# Fitting a minibinder to the RimO TRAM domain

A binder at this site faces two kinds of chemistry: strands bearing nonpolar side chains, and neighboring loops rich in acidic ones. The target is the TRAM domain of ribosomal protein uS12 methylthiotransferase RimO from Clostridium botulinum. All structures and binding changes here come from computer predictions, not laboratory measurements.

Target sequence: KEKIGKIYEVIVEGTKEDMYYGRNYEMSPEIDGEIYFEKDENVKIGDIIKVKVTHSLEYDLIGVVYN

Starting binder, 94 residues: MSAERFRSFLIRLILQLTNAILFADSPEEVERYYEKMRSAIEEVSKEASPEQKKILEEVMKRLNEAFFGEGGNFSDELAEELIQELARIANALQ

This is the structural model for those sequences.
């Protein structure tokens, strides 16, 4: 399943190693793991934001905040 | 350090490389991305196991190649190759 390039709505759950992580807000069956992205001063834990996926790991996704 | 923490650090490096590829628009920005990653690798190495240090040494070599090895210019292609290797290592640590 190729998720790279797709944009998902993500609820920001927390921070780890100076990154934000979260999960797909809509509970889409396409995403079951964490999505990691860079901290952004305009984003806070609990926010729902758009993240564009840039890379995939076996169980996780990596992306950038999409405006 | 724990495998989980080390894996998270590798993911952080992937994010930093991705942002450098997508957003660095000047030599000054490139240098900032490089120094941030170099410094982070140095700090993490202080707590790294011997096996983790060996990984970080190879990562640092490839970071230098991506940022300086093609005529002293940042190479998107080499950075992406490093991202793929970091992803492979991170997957193996699960």
């Amino acid at each position: 399943k190729e998720k790279i390039g797709k944009i998902y709505e993500v609820i920001v759950e927390g921070t780890k190693e100076d990154m934000y992580y979260g999960r797909n807000y809509e509970m889409s069956p396409e995403i079951d793991g964490e999505i990691y992205f860079e901290k952004d001063e305009n984003v806070k834990i609990g926010d729902i934001i758009k993240v564009k996926v840039t890379h995939s790991l076996e169980y996780d996704l990596i992306g950038v905040v999409y405006n | 350090m724990s495998a989980e923490r080390f894996r998270s650090f590798l993911i952080r490096l992937i994010l930093q490389l991705t942002n450098a590829i997508l957003f660095a628009d000047s030599p000054e920005e490139v240098e900032r991305y490089y120094e941030k990653m170099r410094s982070a690798i140095e700090e993490v190495s202080k707590e790294a196991s011997p096996e983790q240090k060996k990984i970080l040494e190879e990562v640092m070599k490839r970071l230098n190649e991506a940022f300086f090895g093609e005529g002293g210019n940042f190479s998107d292609e080499l950075a992406e190759e490093l991202i793929q290797e970091l992803a492979r290592i991170a997957n193996a640590l699960q």

The binder meets the target mainly through helices 1 and 4. Every mutation is in the binder, and each variant is compared with the template, the best design so far.

## R12->Y and L15->I

In helix 1, R12 pairs with target D18 and touches M19, while L15 rests on target M19, Y36, F37 and I62. What do tyrosine and isoleucine do here?

Predicted affinity decreases sharply, and no reliable pose emerges. The lost salt bridge is a plausible cause, though neither mutation is tested alone.

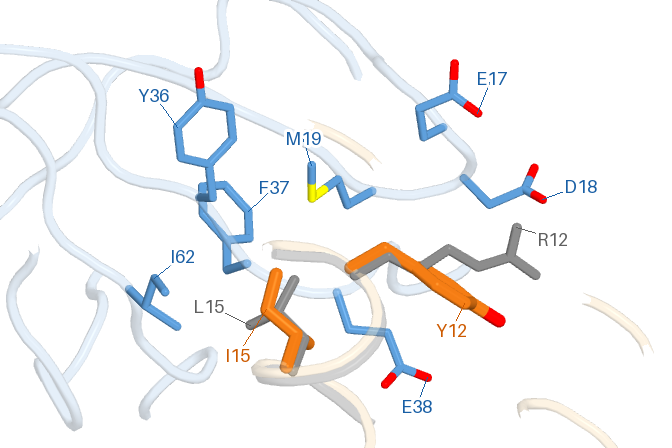
L15->I and R12->Y near target D18, M19 and Y36, with old side chains gray, new ones orange and target residues blue. Here and below, any dashes link polar atoms that lie close in one sampled model; some don't hold up in repeat predictions, and the text doesn't count them.

## R7->E and L15->R

R7, in helix 1, forms a salt bridge with target D60. What if its charge reverses while arginine replaces L15 against target Y36 and F37?

The variant is predicted to bind far worse and cannot be placed with confidence. Glutamate probably repels D60, and arginine may bury a charge among nonpolar groups.

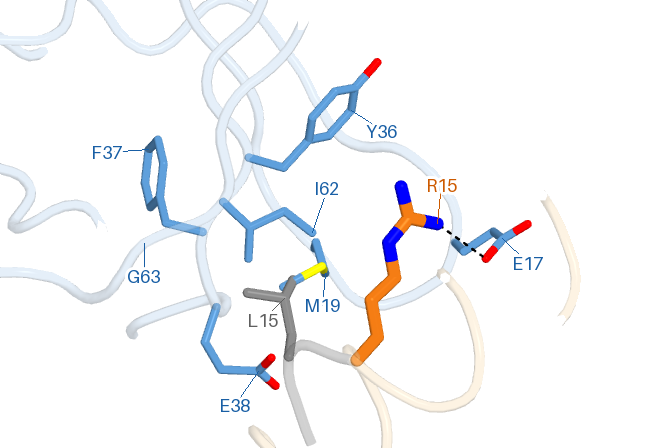
L15->R near target M19, Y36, F37 and I62.

## S8->F and F9->Y

S8 lies against target K16 and E17, and F9 grazes E17. How do phenylalanine and tyrosine fare at these helix 1 positions?

The pair is predicted to be harmless but brings no clear gain, so the template stays. F8 adds target Y36 to serine's contacts, Y9 still grazes E17, and binder F23 reaches target V64. Extra contact need not improve a design.

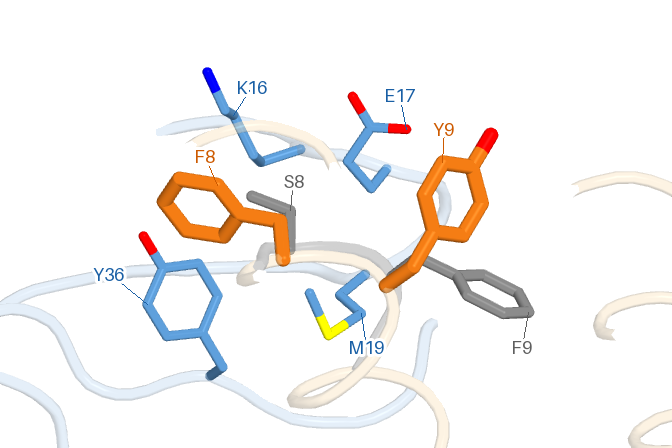
S8->F and F9->Y near target K16, E17 and Y36.

## I11->S and A87->I

I11 in helix 1 nestles among target M19, Y36, L57 and I62, while A87 in helix 4 just reaches L57. What happens when the first shrinks and the second grows?

The exchange is expected to hurt, and the pose becomes uncertain. Serine probably leaves a nonpolar gap that I87 cannot fill.

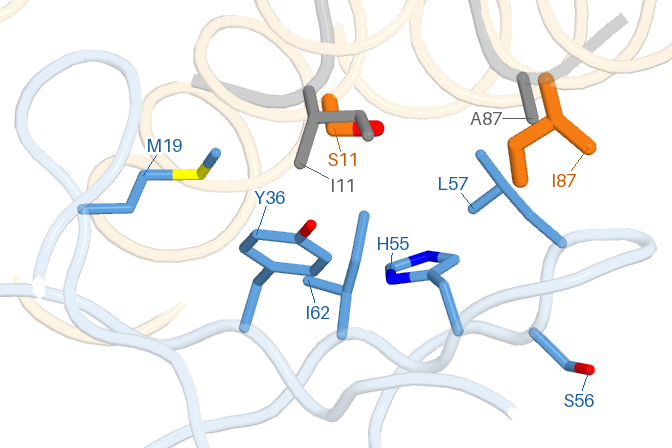
I11->S and A87->I near target Y36, L57 and I62.

## I11->L and R12->F

What if leucine takes I11's place against target Y36 and L57, while phenylalanine replaces R12, the partner of target D18?

By the model, binding is much less likely, with no dependable pose. Phenylalanine cannot form the salt bridge, and leucine's different branching may add to the cost.

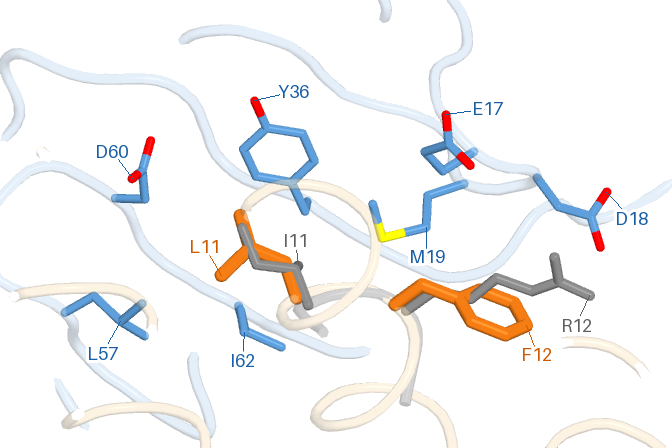
I11->L and R12->F near target D18, M19, Y36 and L57.

## I11->L and E80->K

E80 in helix 4 hydrogen-bonds to target H55. How does lysine there combine with leucine at I11's nonpolar site?

Predicted affinity decreases, and the binder's placement is unclear. Lysine cannot accept a hydrogen bond as glutamate can, but either mutation could be responsible.

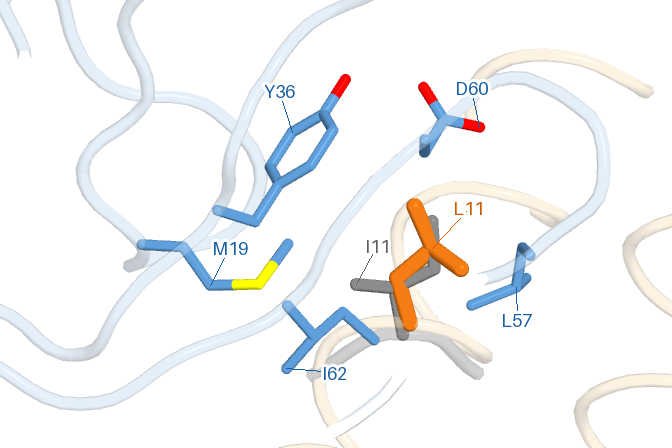
I11->L near target M19, Y36, L57 and I62.

## I14->W and N91->K

I14 in helix 1 touches target I62. N91 in helix 4 lies against target L57 and E58, hydrogen-bonding to the E58 backbone. What do larger side chains bring?

They are predicted to be very harmful together, leaving no trustworthy pose. Tryptophan may crowd the interface, and lysine may not reproduce the backbone bond.

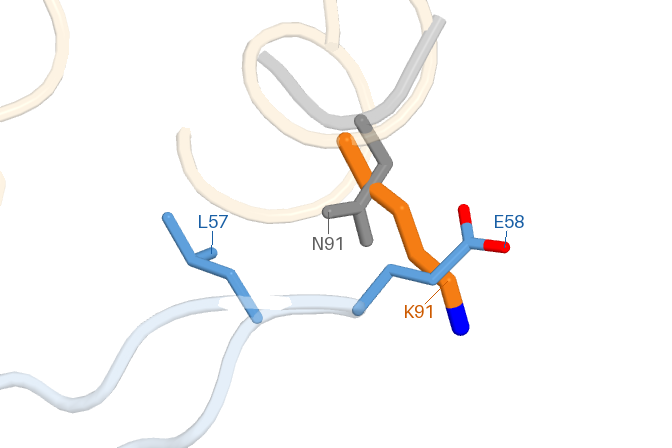
N91->K near target L57 and E58, with the variant laid onto the template's pose.

## I11->Y, R12->E and Q84->R

I11 sits on the target's nonpolar patch, R12 pairs with target D18, and Q84 in helix 4 skims target H55. What follows from changing all three?

The variant is predicted to bind far worse, and its pose is unresolved. E12 likely repels D18, and tyrosine may be too bulky for position 11.

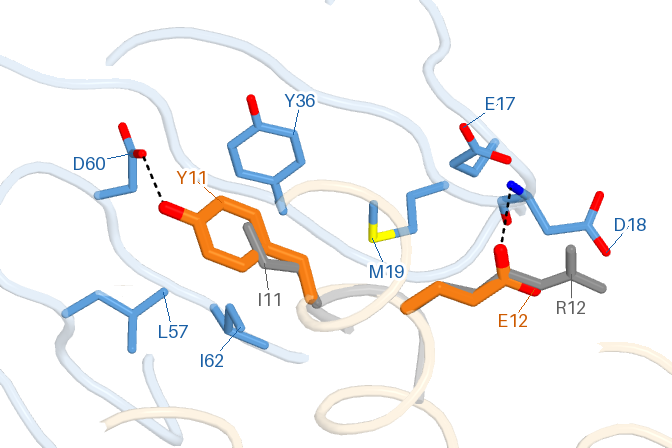
I11->Y and R12->E near target D18, M19, Y36 and L57.

## S8->D and N19->A

S8 contacts target K16 and E17, while N19, farther along helix 1, brushes target E38 and V64. How do aspartate and alanine compare?

Predicted affinity increases greatly, and this variant becomes the template. D8 keeps serine's partners, and A19 only brushes E38. Binder R12 trades target M19 for E17, and binder L15 gains target E38. Aspartate may complement K16's charge, or alanine may let the helix settle closer.

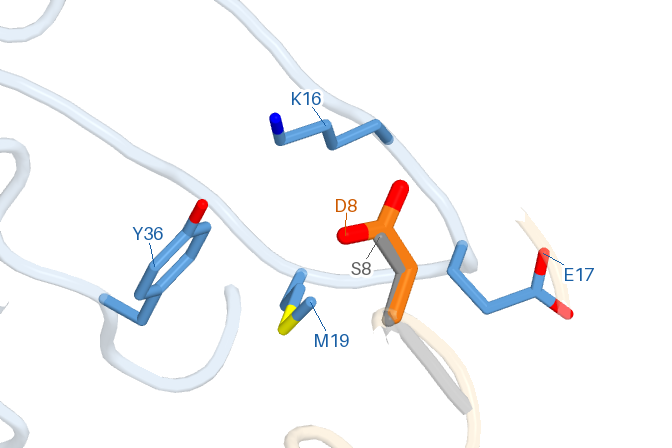
S8->D near target K16 and E17.

## I83->P and Q84->N

In helix 4, I83 leans on target H55 and Q84 skims it. What is the effect of proline and asparagine?

The pair is expected to hurt. Both contacts persist and binder I14 also reaches H55, but binder E80 loses its hydrogen bond to that histidine. Proline may distort the helix enough to displace E80.

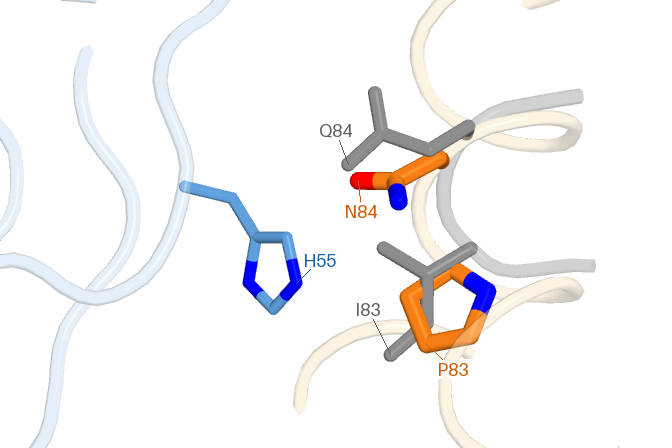
I83->P and Q84->N beside target H55.

## R7->A and N91->E

R7 pairs with target D60, and N91 bonds to the backbone of target E58. What if they become alanine and glutamate?

Binding is far less likely, by the model. E91 preserves asparagine's contacts, but A7 makes no lasting contact and binder Q94 leaves target Y59. The missing salt bridge is a likely cause, perhaps compounded by extra negative charge beside an acidic loop.

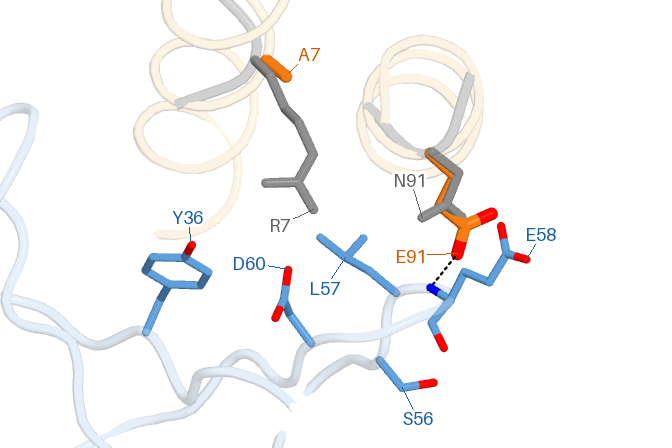
N91->E and R7->A near target L57, E58 and D60.

## R7->H, F9->K and I11->V

R7 bridges to target D60, F9 grazes target E17, and I11 covers the nonpolar patch. How do histidine, lysine and valine serve?

Predicted affinity falls steeply. K9 gains a salt bridge with E17, but H7 loses D60 and only brushes target L57, which V11 no longer reaches. The new charge pair apparently cannot offset those losses.

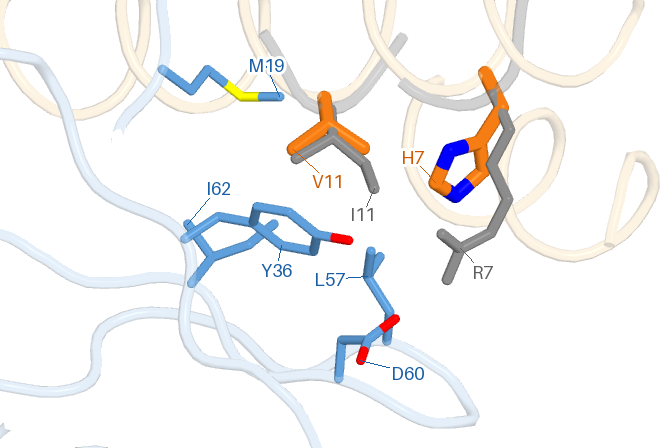
I11->V and R7->H near target Y36, L57 and D60.

## L15->V and Y33->R

L15 touches target M19, Y36, F37, E38 and I62, whereas Y33 in helix 2 has no stable target partner. What do valine and arginine change?

The variant is predicted to bind better and is the new template. V15 keeps leucine's partners, and R33 forms a salt bridge with target E38. Binder R12 regains target M19, binder T18 hydrogen-bonds to target H55, and binder F23 meets target V64. The added bridge may explain the gain, though valine could contribute.

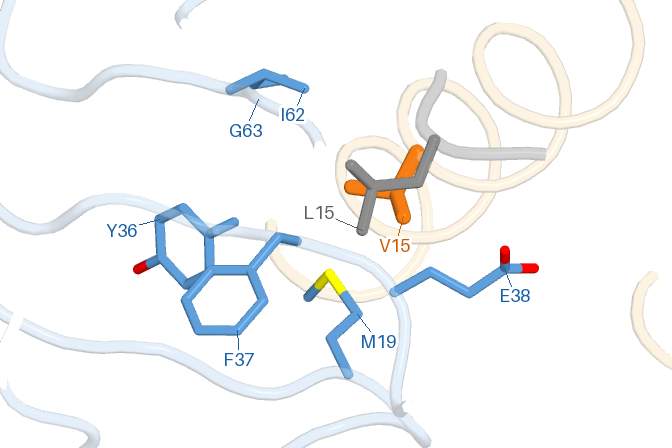
L15->V near target Y36, F37, E38 and I62.

## T18->A, K36->R and Q94->N

T18 in helix 1 touches target T54 and hydrogen-bonds to H55. K36 in helix 2 pairs with target D18, and the terminal Q94 rests on target Y59. How does this trio of mutations fare?

It is expected to help, and all three enter the template. R36 and N94 keep the same partners, while A18 only skims target T54, H55 and I62. Binder A19 settles against target E38, although V15 loses target M19 and N91 loses target L57. These contacts do not readily explain the gain.

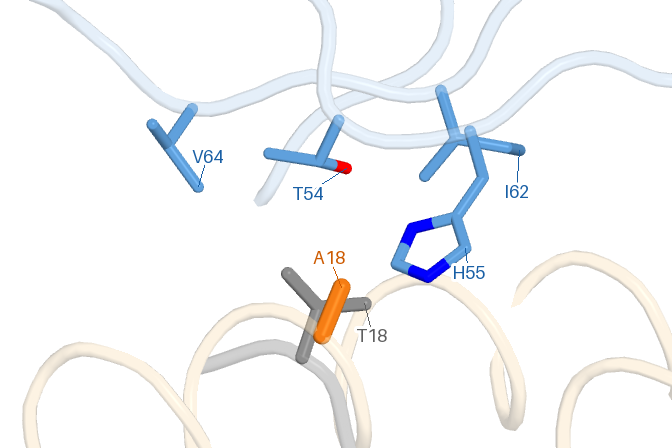
T18->A near target T54, H55 and I62.

## R5->E, A19->G and A87->S

R5 in helix 1 grazes target E17, A19 rests on target E38, and A87 just reaches target L57. What happens with glutamate, glycine and serine?

The combination is predicted to be very harmful. E5 loses contact, G19 only brushes E38, and S87 skims target S56 and L57. Binder D8 and Q16 gain polar bonds to target K16 and E38, but F23 leaves target V64. Glycine may loosen helix 1, and E17 may repel E5.

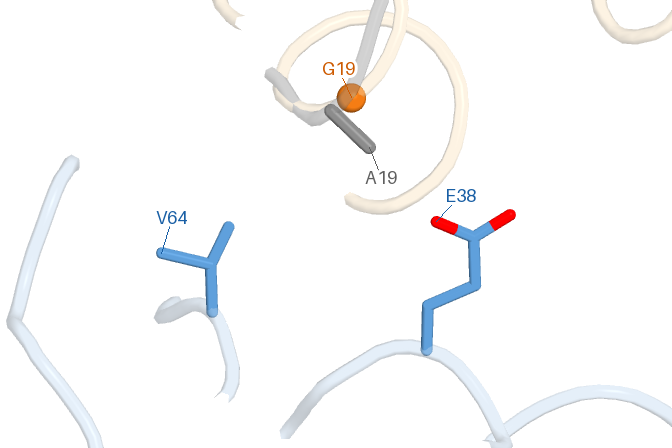
A19->G near target E38 and V64.

## R5->Q and F23->W

R5 lightly touches target E17, and F23, late in helix 1, lies on target V64. What do glutamine and a larger ring offer?

Predicted affinity decreases greatly. Neither new residue holds a target contact, and A19 loses its packing against target E38, although D8 pairs with target K16. Tryptophan may fit poorly, and R5's charge may matter even at a distance.

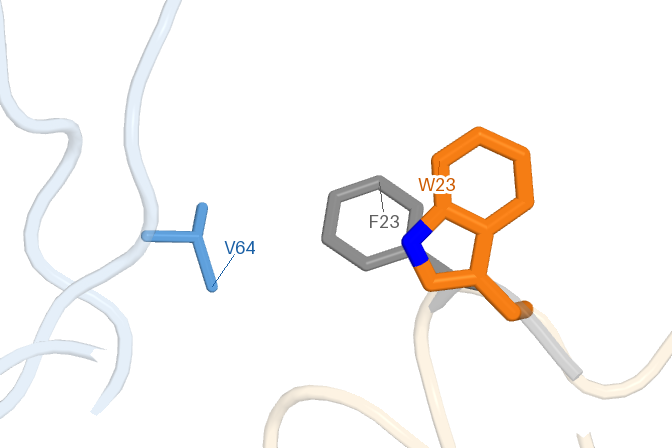
F23->W near target V64.

## E80->Q and I83->N

E80 hydrogen-bonds to target H55, and I83 presses against it. What if both become amides?

The variant is predicted to bind far worse, with no reliable pose. Removing both a charge and a nonpolar contact probably weakens helix 4's hold on H55.

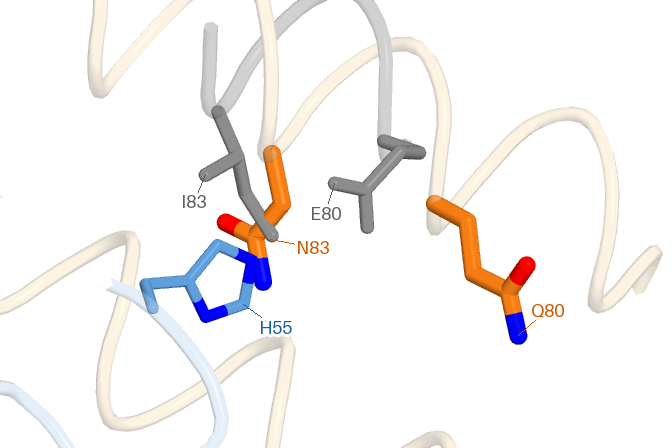
I83->N and E80->Q beside target H55.

## What this target wants

The best design carries S8->D, L15->V, T18->A, N19->A, Y33->R, K36->R and Q94->N. It is predicted to bind far better than the start, with a confidently modelled interface.

Final sequence: MSAERFRDFLIRLIVQLAAAILFADSPEEVERRYERMRSAIEEVSKEASPEQKKILEEVMKRLNEAFFGEGGNFSDELAEELIQELARIANALN

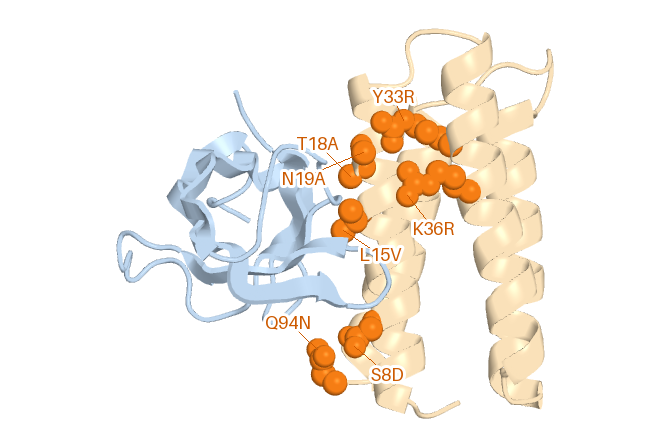
The final complex, with the target pale blue, the binder pale orange and side chains that differ from the start as orange spheres.

The predictions favor a nonpolar face on helix 1, with I11, I14 and V15 covering the patch around target Y36 and I62, and L22 and F23 on target V64. Alanine suits binder positions 18 and 19, and aspartate suits position 8, beside target K16.

Around that face, they favor arginines facing acids: R7 with target D60, R12 and R36 with target D18, and R33 with target E38. On helix 4, they favor E80 and I83 at target H55, and N91 at the backbone of target E58.

Because mutations come in groups, individual costs remain inferences. Still, the predictions argue against removing the binder's arginines at 5, 7 or 12, replacing I11, enlarging positions 14 or 23, putting charge at 15, or placing glycine or proline within the contact helices.